Mutating a nanobody against a bacterial acyl-CoA-binding protein

The target was a bacterial acyl-CoA-binding protein: MSDLQARFEEAVAQSKTLPERPDNFTLLRIYALFKQGTEGDVSGTRPGMTDFVGRAKFDAWEMLKGKSKEEAQEAYVALVDELKG

The starting binder was a nanobody of 124 residues: QVQLVESGGGLVQAGGSLRLSCAASGFTYSYYAAGWYRQAPGKQRELVAAIINEDIIYYGDSVKGRFTISRGNAKNTVYLQMNSLSVEDTAVYYCARYEFDLAGDGGLEVTGYWGQGTQVTVSS

Here is the predicted structure of the unmutated complex.
């Protein structure tokens, strides 16, 4: 297990115990970085407007298209570390 | 117990206005996404307007420029201002609220809640 991978897995665990719940925009970014870091570029069909939450999640992930899994994991770790205070 | 209650529906003349309210009670968090849906007889439920936060707002094509979604701050209330109403706007309007949580494996879980609906009837 690489050092980054270990840090990423620890950050994922720590995201469940943040001192304050982040706002919806930050939650979408945490989600998007997790998806990019584990699955890479966005895949699947963009949800329709009737599922507007699903659409917002897809769009947040799509904004990270082209970022490597390693880059996304580094950004995820940095974001969680910042939210921990 | 959690509860969403719509109000402000009723009968209105074409060209008129109504303001719908969705009051939330029993919820613990102040951060949420909200939406208004409508369903006319014999038709599928459709999104009218939705707000994720102040920078991410969606409107159905048929209501753009006529309807405005907004949120009241401290009262957990969501509003739909409906102007220039026409008979095609006749429907039951439903409030929806979505709360987000980070899942145990790093995902994002979403829990949705719905009101019972309020009737809007636009007469010619």
């Amino acid at each position: 297990m690489s050092d980054l991978q270990a840090r990423f897995e620890e950050a994922v665990a720590q995201s469940k115990t943040l001192p304050e719940r982040p706002d919806n925009f930050t939650l979408l970014r945490i989600y998007a970085l997790f998806k990019q870091g584990t699955e890479g570029d966005v895949s699947g069909t963009r949800p329709g407007m009737t599922d507007f939450v699903g659409r917002a999640k897809f769009d947040a992930w799509e904004m990270l298209k082209g970022k490597s899994k390693e880059e996304a994991q580094e950004a995820y770790v940095a974001l969680v570390d910042e939210l921990k205070g | 117990q959690v509860q969403l209650v719509e109000s402000g529906g009723g009968l209105v003349q074409a060209g008129g206005s109504l303001r719908l309210s969705c009051a939330a009670s029993g919820f613990t968090y102040s951060y949420y996404a909200a939406g208004w849906y409508r369903q006319a007889p014999g038709k599928q439920r459709e999104l009218v307007a939705a707000i994720i936060n102040e920078d991410i707002i969606y409107y159905g094509d048929s209501v753009k420029g006529r309807f405005t979604i907004s949120r009241g701050n401290a009262k957990n209330t969501v509003y739909l201002q409906m102007n220039s109403l026409s008979v095609e706007d006749t429907a039951v309007y439903y409030c929806a609220r979505y709360e987000f949580d980070l899942a145990g494996d790093g995902g994002l879980e979403v829990t949705g809640y719905w009101g019972q609906g309020t009737q809007v009837t636009v007469s010619s």

The site was largely helical, with target Arg21, Met49 and Thr50 in loops. Binder Tyr37, Leu47, Ala50, Ile52, Tyr58 and Tyr98 gathered around target Phe52, while the binder's CDR1 loop lay by target Arg21 and Asn24, and CDR3 reached across target Leu27, Val53 and Lys57. Numbering runs sequentially along each chain and follows no antibody scheme. All the structures and outcomes here were computed, and none was tested in the laboratory.

Trial 1. We began with p.Gly35Arg and p.Phe100Glu. Binder Gly35, in CDR1, had grazed target Phe52; Phe100, in CDR3, had rested on target Asn24, Leu27 and Val53, with a backbone hydrogen bond to Arg21. Predicted affinity was much lower than for the starting design. No reliable pose emerged, perhaps because two charges had been introduced at a largely nonpolar surface.

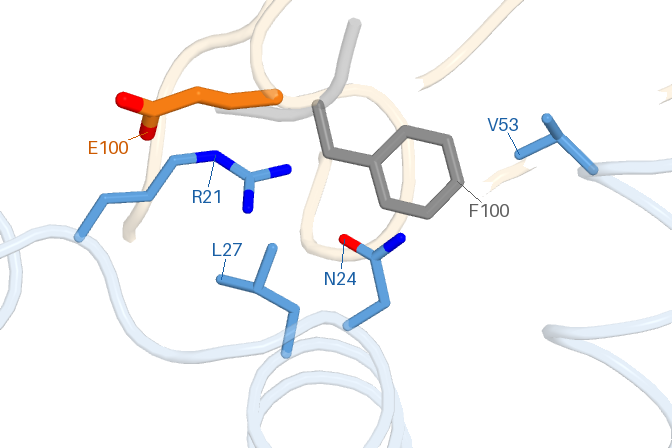
The p.Phe100Glu mutation, with the old side chain in gray, the new in orange, and target Arg21, Asn24, Leu27 and Val53 in blue. Each close-up shows one of several predicted models, with close polar atoms joined by dashes; the text follows the consensus of the predictions, so the two can differ.

Trial 2. Next came p.Ile52His in CDR2. The isoleucine had lain against target Phe52 and Ala56 and made a backbone hydrogen bond to Asn24. This variant was predicted to bind far worse. It could not be placed with confidence; a polar ring may have been a poor substitute in that hydrophobic contact.

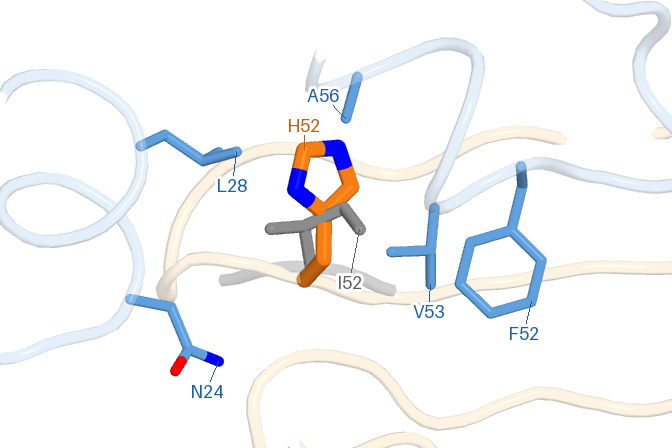
The p.Ile52His variant laid onto the earlier pose, near target Asn24, Phe52 and Ala56.

Trial 3. The mutation p.Gly106Ile replaced a CDR3 glycine that had brushed target Val12, Phe34 and Tyr76. Predicted affinity was lower. The isoleucine only skimmed target Phe34, although binder Leu108 gained contact with target Leu27. A branched side chain may have restricted the loop while burying little surface.

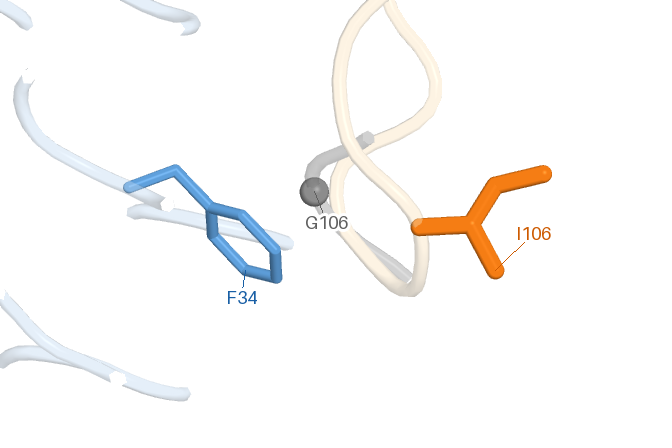
The p.Gly106Ile mutation beside target Phe34, with the old binder laid onto the new pose.

Trial 4. In CDR1, p.Tyr32Leu replaced a residue that had a backbone hydrogen bond to target Asn24. The variant was predicted to bind better and became the best design so far. Leu32 hardly touched Asn24, but neighboring binder Tyr31 left target Asp23 and formed its own backbone hydrogen bond to Asn24. The smaller side chain plausibly let the loop settle differently.

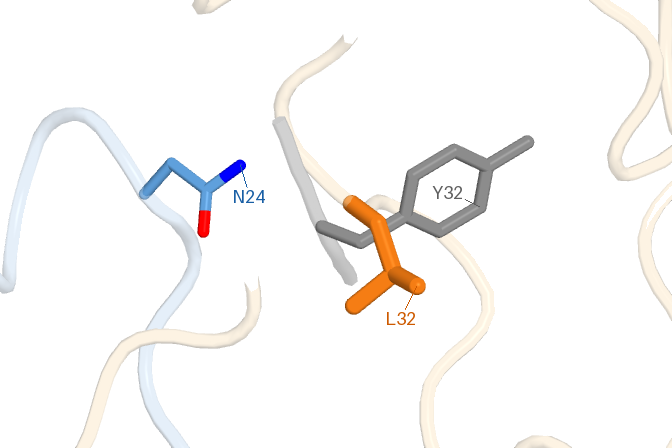
The p.Tyr32Leu mutation beside target Asn24.

Trial 5. With Leu32 carried forward, p.Ile52Leu was paired with p.Gly104Asp. Binder Ile52 had engaged target Asn24, Phe52 and Ala56, while Gly104, in CDR3, had grazed target Val12 and Lys16. Predicted affinity was lower than for the best design so far. Asp104 formed a salt bridge with Lys16, but Leu52 missed Ala56, and the contacts of binder Tyr31 with target Asn24 and binder Tyr58 with target Arg55 disappeared. Those losses may have outweighed the new charge pair.

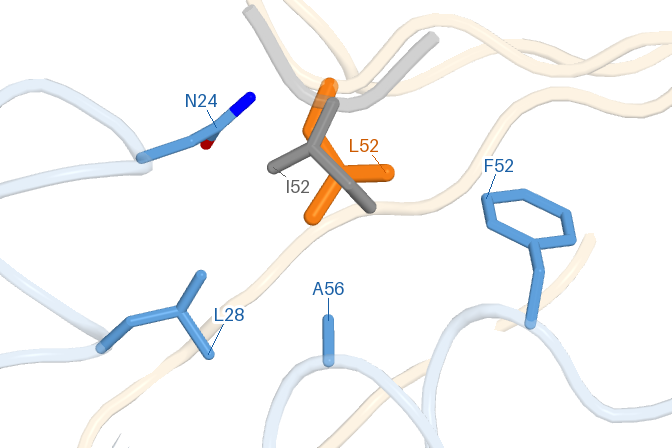
The p.Ile52Leu mutation among target Asn24, Leu28, Phe52 and Ala56.

Trial 6. Here p.Gly35Arg came alone, replacing the glycine at the edge of target Phe52. It was predicted to bind much worse. The arginine pressed against Phe52, and binder Tyr58 and Leu108 gained contacts, but framework Tyr37 lost its hydrogen bond to the target Thr50 backbone and its packing against Thr50 and Phe52. The long side chain probably crowded that tyrosine off the target.

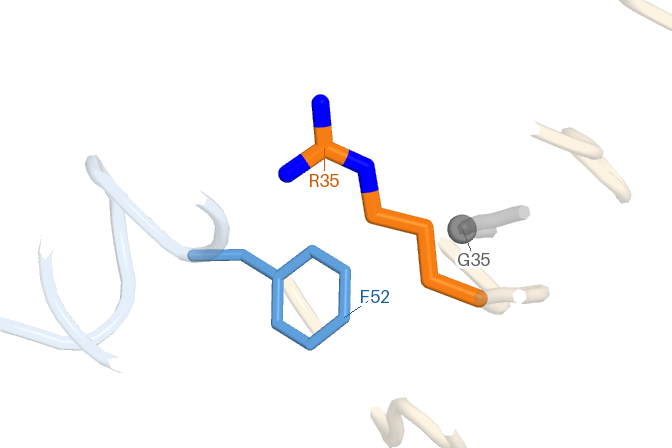
The p.Gly35Arg mutation next to target Phe52.

Trial 7. The pair p.Ala34Asp and p.Gly104Asp changed two residues with only glancing contacts, Ala34 of CDR1 with target Phe52, and Gly104 with target Val12 and Lys16. The result was lower predicted affinity. Asp104 again paired with Lys16 and Asp34 stayed at the fringe of Phe52, while binder Ile52 lost target Asn24 and Ala56. New packing on target Phe25 and Leu28 apparently did not compensate.

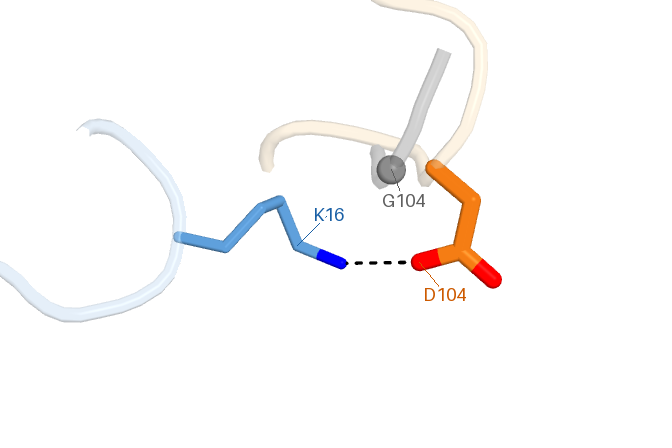
The p.Gly104Asp mutation next to target Lys16.

Trial 8. Two tyrosines changed in p.Tyr58Trp and p.Tyr98Val. Tyr58, in CDR2, had covered target Met49, Phe52 and Arg55, and Tyr98, in CDR3, had met target Phe52 and Val53. Predicted affinity was far lower. Trp58 exchanged Met49 for target Ala56, Val98 kept both partners, and binder Leu108 lost its backbone hydrogen bond to target Lys57. Valine may have covered too little surface, though either mutation could have been responsible.

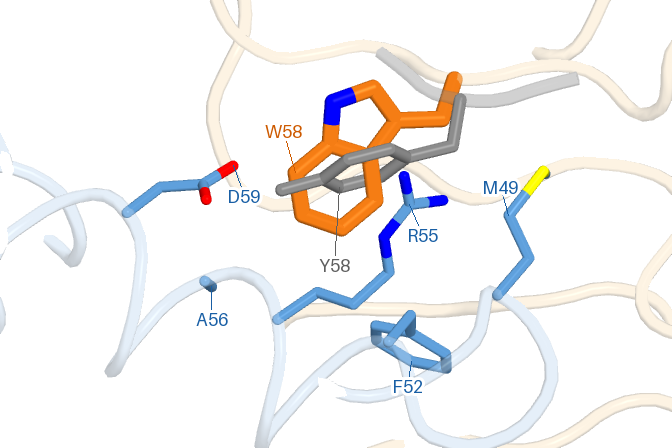
The p.Tyr58Trp mutation among target Met49, Phe52, Arg55 and Ala56.

Trial 9. Then p.Tyr58Trp was combined with p.Tyr98Glu, replacing the same tyrosines around target Phe52. This pair too was predicted to bind much worse. Trp58 sat as before, Glu98 lay against target Phe52 and Val53, and binder Phe100 reached target Leu28. Taking water away from a carboxylate on a nonpolar patch was probably costly, but the shared tryptophan remained a suspect.

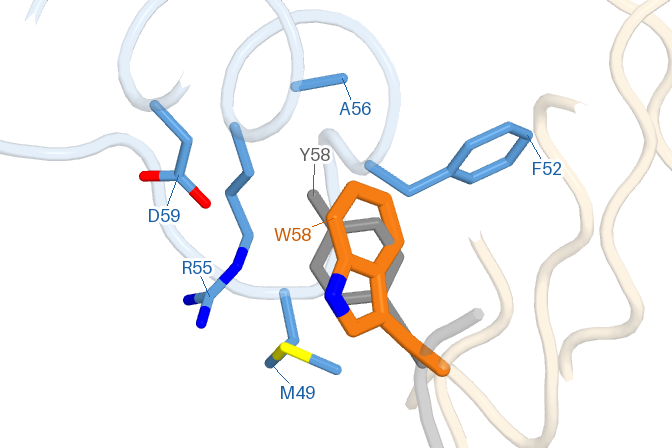
The p.Tyr58Trp mutation with target Met49, Phe52, Arg55, Ala56 and Asp59.

Trial 10. Both p.Leu32Gln and p.Ala34Gln fell in CDR1, where the old residues had lightly touched target Asn24 and Phe52, respectively. Predicted affinity came out lower. The glutamines made only faint contacts, and although binder Phe100 gained target Leu28, binder Tyr31 lost its backbone hydrogen bond to Asn24. The amides seemed to disturb the loop without finding partners of their own.

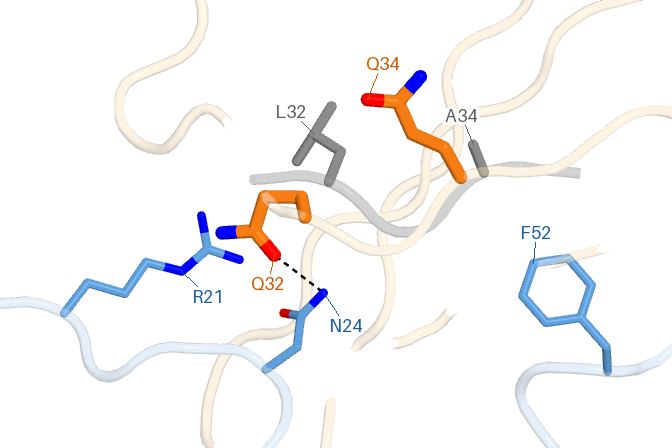
The p.Leu32Gln and p.Ala34Gln mutations near target Arg21, Asn24 and Phe52.

Trial 11. The single mutation p.Tyr58Arg removed the ring lying on target Met49, Phe52 and Arg55. The variant was predicted to bind worse. Arg58 found no lasting contact with the target. Lost packing was the simplest explanation, and repulsion from Arg55 may have added to it.

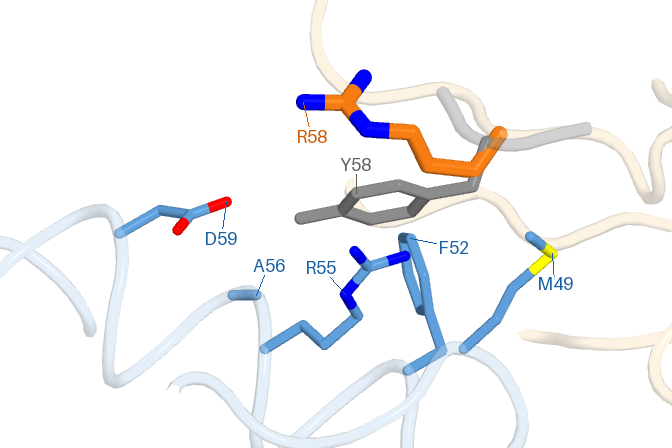
The p.Tyr58Arg mutation with target Met49, Phe52, Arg55 and Asp59.

Trial 12. Back in CDR1, p.Tyr29Asp replaced a tyrosine that had leaned on target Arg21. Predicted affinity was lower. Asp29 kept that contact and added a salt bridge, and binder Tyr31 regained target Asp23, yet binder Ile52 lost target Asn24 and Ala56. A charge pair has to compete with water, and this one may have offered too little to offset the disturbance in CDR2.

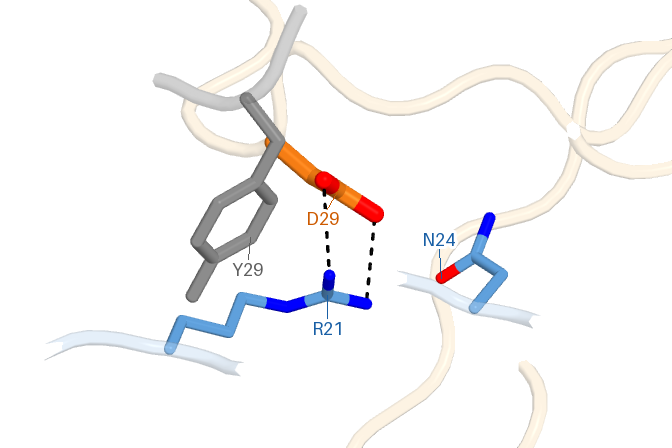
The p.Tyr29Asp mutation near target Arg21 and Asn24.

Trial 13. Next were p.Ile52Phe and p.Phe100Tyr. Binder Ile52 had contacted target Asn24, Phe52 and Ala56, and binder Phe100 had contacted target Arg21, Asn24, Leu27 and Val53. The pair was predicted to bind far worse. The new phenylalanine spread over target Leu28, Phe52, Val53 and Ala56 but lacked the backbone hydrogen bond to Asn24. Tyr100 hydrogen-bonded to Arg21 while leaving Asn24 and Val53, and binder Tyr58 lost target Arg55. The added bulk may have distorted the fit.

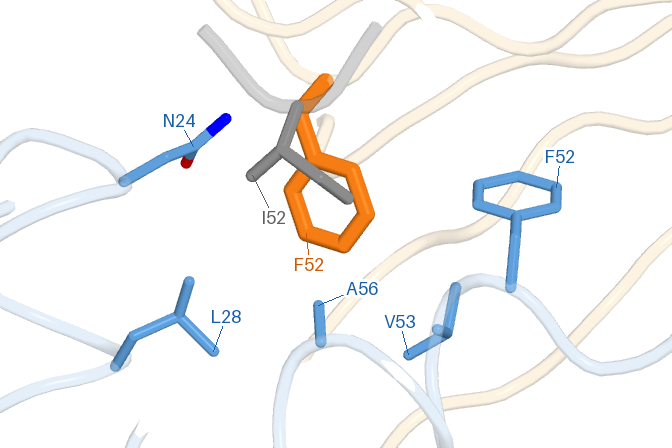
The p.Ile52Phe mutation among target Asn24, Leu28, Phe52, Val53 and Ala56.

Trial 14. The mutations p.Ser30Asn and p.Phe100Leu came together. Ser30, in CDR1, had made no consistent target contact, whereas Phe100 had bonded to target Arg21 and rested on Asn24, Leu27 and Val53. Predicted affinity was higher, making this the best design so far. Asn30 also stayed free of steady contact, and Leu100 kept just the backbone hydrogen bond to Arg21 and the packing on Val53. The contacts did not explain the gain, and neither mutation was tested alone.

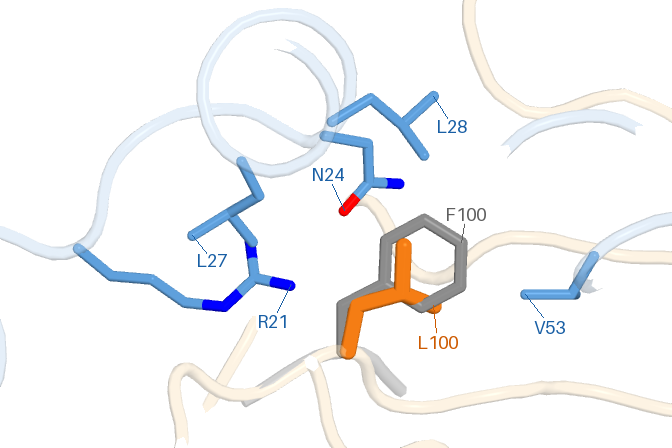
The p.Phe100Leu mutation among target Arg21, Asn24, Leu27 and Val53.

Trial 15. The design now carrying Asn30, Leu32 and Leu100 received p.Leu32Phe and p.Tyr58Val. Leu32 had skimmed target Asn24, and Tyr58 had spanned target Met49, Phe52 and Arg55. This variant was predicted to bind worse. Phe32 reached target Val53 and Ala56, but Val58 retained only Met49, and binder Tyr37 let go of target Thr50 and Phe52. The new packing seemed to come at the framework's expense.

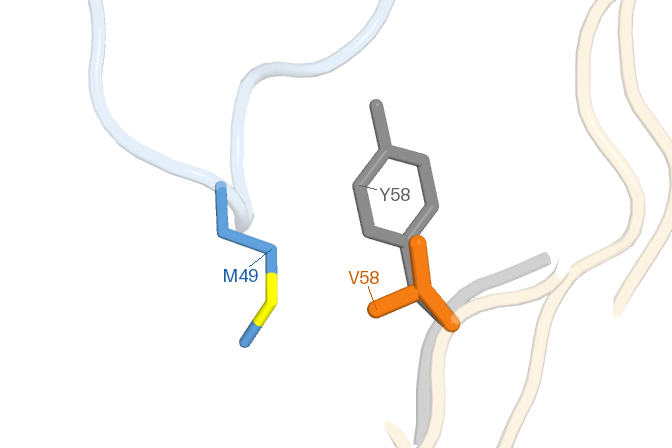
The p.Tyr58Val mutation beside target Met49, with the old binder laid onto the new pose.

Trial 16. In CDR2, p.Asn53Phe replaced an asparagine that had just reached target Phe25. Much lower predicted affinity followed. The ring settled against target Leu28, while binder Ile52 lost target Asn24 and Ala56, and binder Tyr37 lost its packing on target Thr50. Making room for the ring probably shifted the binder.

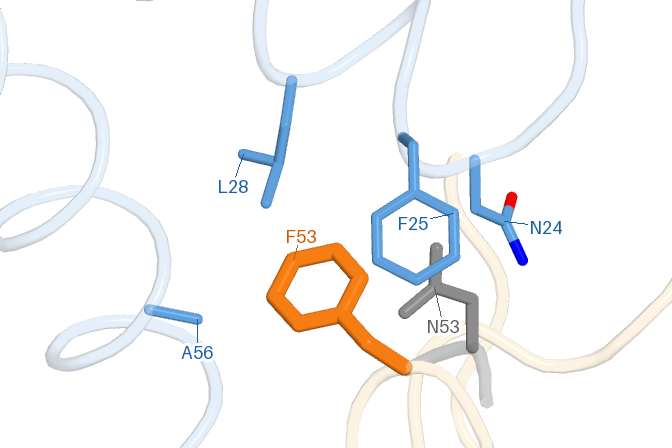
The p.Asn53Phe mutation near target Asn24, Phe25, Leu28 and Ala56.

Trial 17. Together, p.Tyr29Asp and p.Tyr58Val removed one ring from target Arg21 and another from target Met49, Phe52 and Arg55. The combination was predicted to bind much worse. Asp29 formed its salt bridge and binder Leu100 gained packing, but Val58 had no stable contact, and binder Ile52 lost target Asn24 and Ala56, as in trial 12. The costs of the two mutations may have added up.

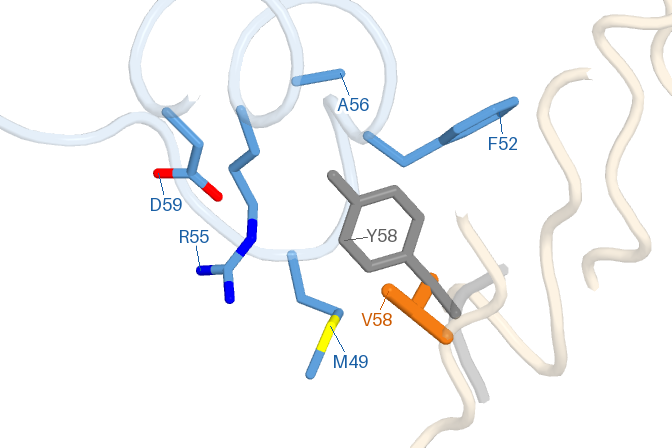
The p.Tyr58Val mutation with target Met49, Phe52 and Arg55.

Trial 18. The mutation p.Tyr58Asn put a small amide in place of the ring on target Met49, Phe52 and Arg55. Predicted affinity was lower. Asn58 merely brushed Met49, which suggested that it was too short and polar to cover this surface.

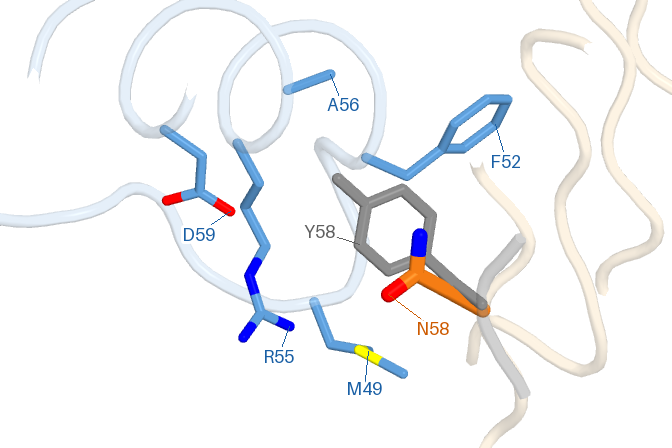
The p.Tyr58Asn mutation with target Met49, Phe52 and Arg55.

The best design overall came from trial 14 and carried p.Ser30Asn, p.Tyr32Leu and p.Phe100Leu: QVQLVESGGGLVQAGGSLRLSCAASGFTYNYLAAGWYRQAPGKQRELVAAIINEDIIYYGDSVKGRFTISRGNAKNTVYLQMNSLSVEDTAVYYCARYELDLAGDGGLEVTGYWGQGTQVTVSS

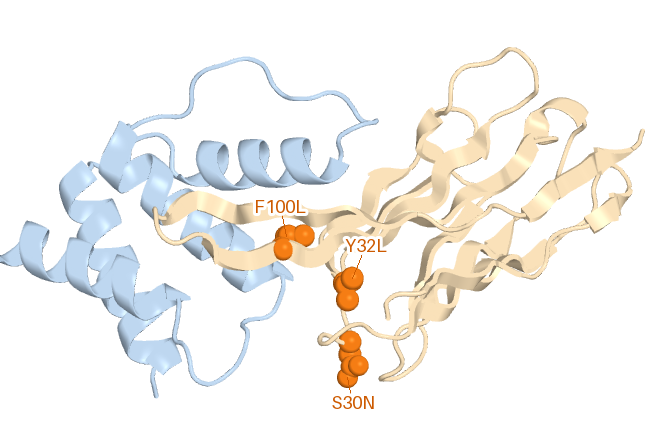
The final complex, with the target in pale blue, the binder in pale orange, and side chains that differ from the start as orange spheres.

This design was predicted to bind far better than the starting one, with moderate confidence in its modelled interface. So what did this target want from a binder? The predictions favored aromatic and aliphatic side chains around target Met49, Phe52 and Val53, supplied by binder Tyr37, Leu47, Ala50, Ile52, Tyr58, Tyr98 and Val110. Isoleucine at binder position 52 and tyrosine at 58 had the clearest support, since single mutations at each lowered predicted affinity. Binder Leu102 and Leu108 extended the interface to target Leu27, Ile30, Tyr31 and Lys57, but were never varied.

Near target Arg21 and Asn24, the predictions favored tyrosine at binder position 29, leucine at 32 and, in company with Asn30, leucine at 100, with backbone hydrogen bonds holding this edge. They disfavored arginine in place of binder Gly35, bulky hydrophobic residues in place of binder Asn53 or Gly106, and every variant that put a charge beside target Phe52 or Val53. Variants with new salt bridges to target Lys16 or Arg21 were also predicted to bind worse. Above all, the predictions favored keeping the contacts of binder Tyr37, Ile52 and Tyr58 over gaining new ones at their expense.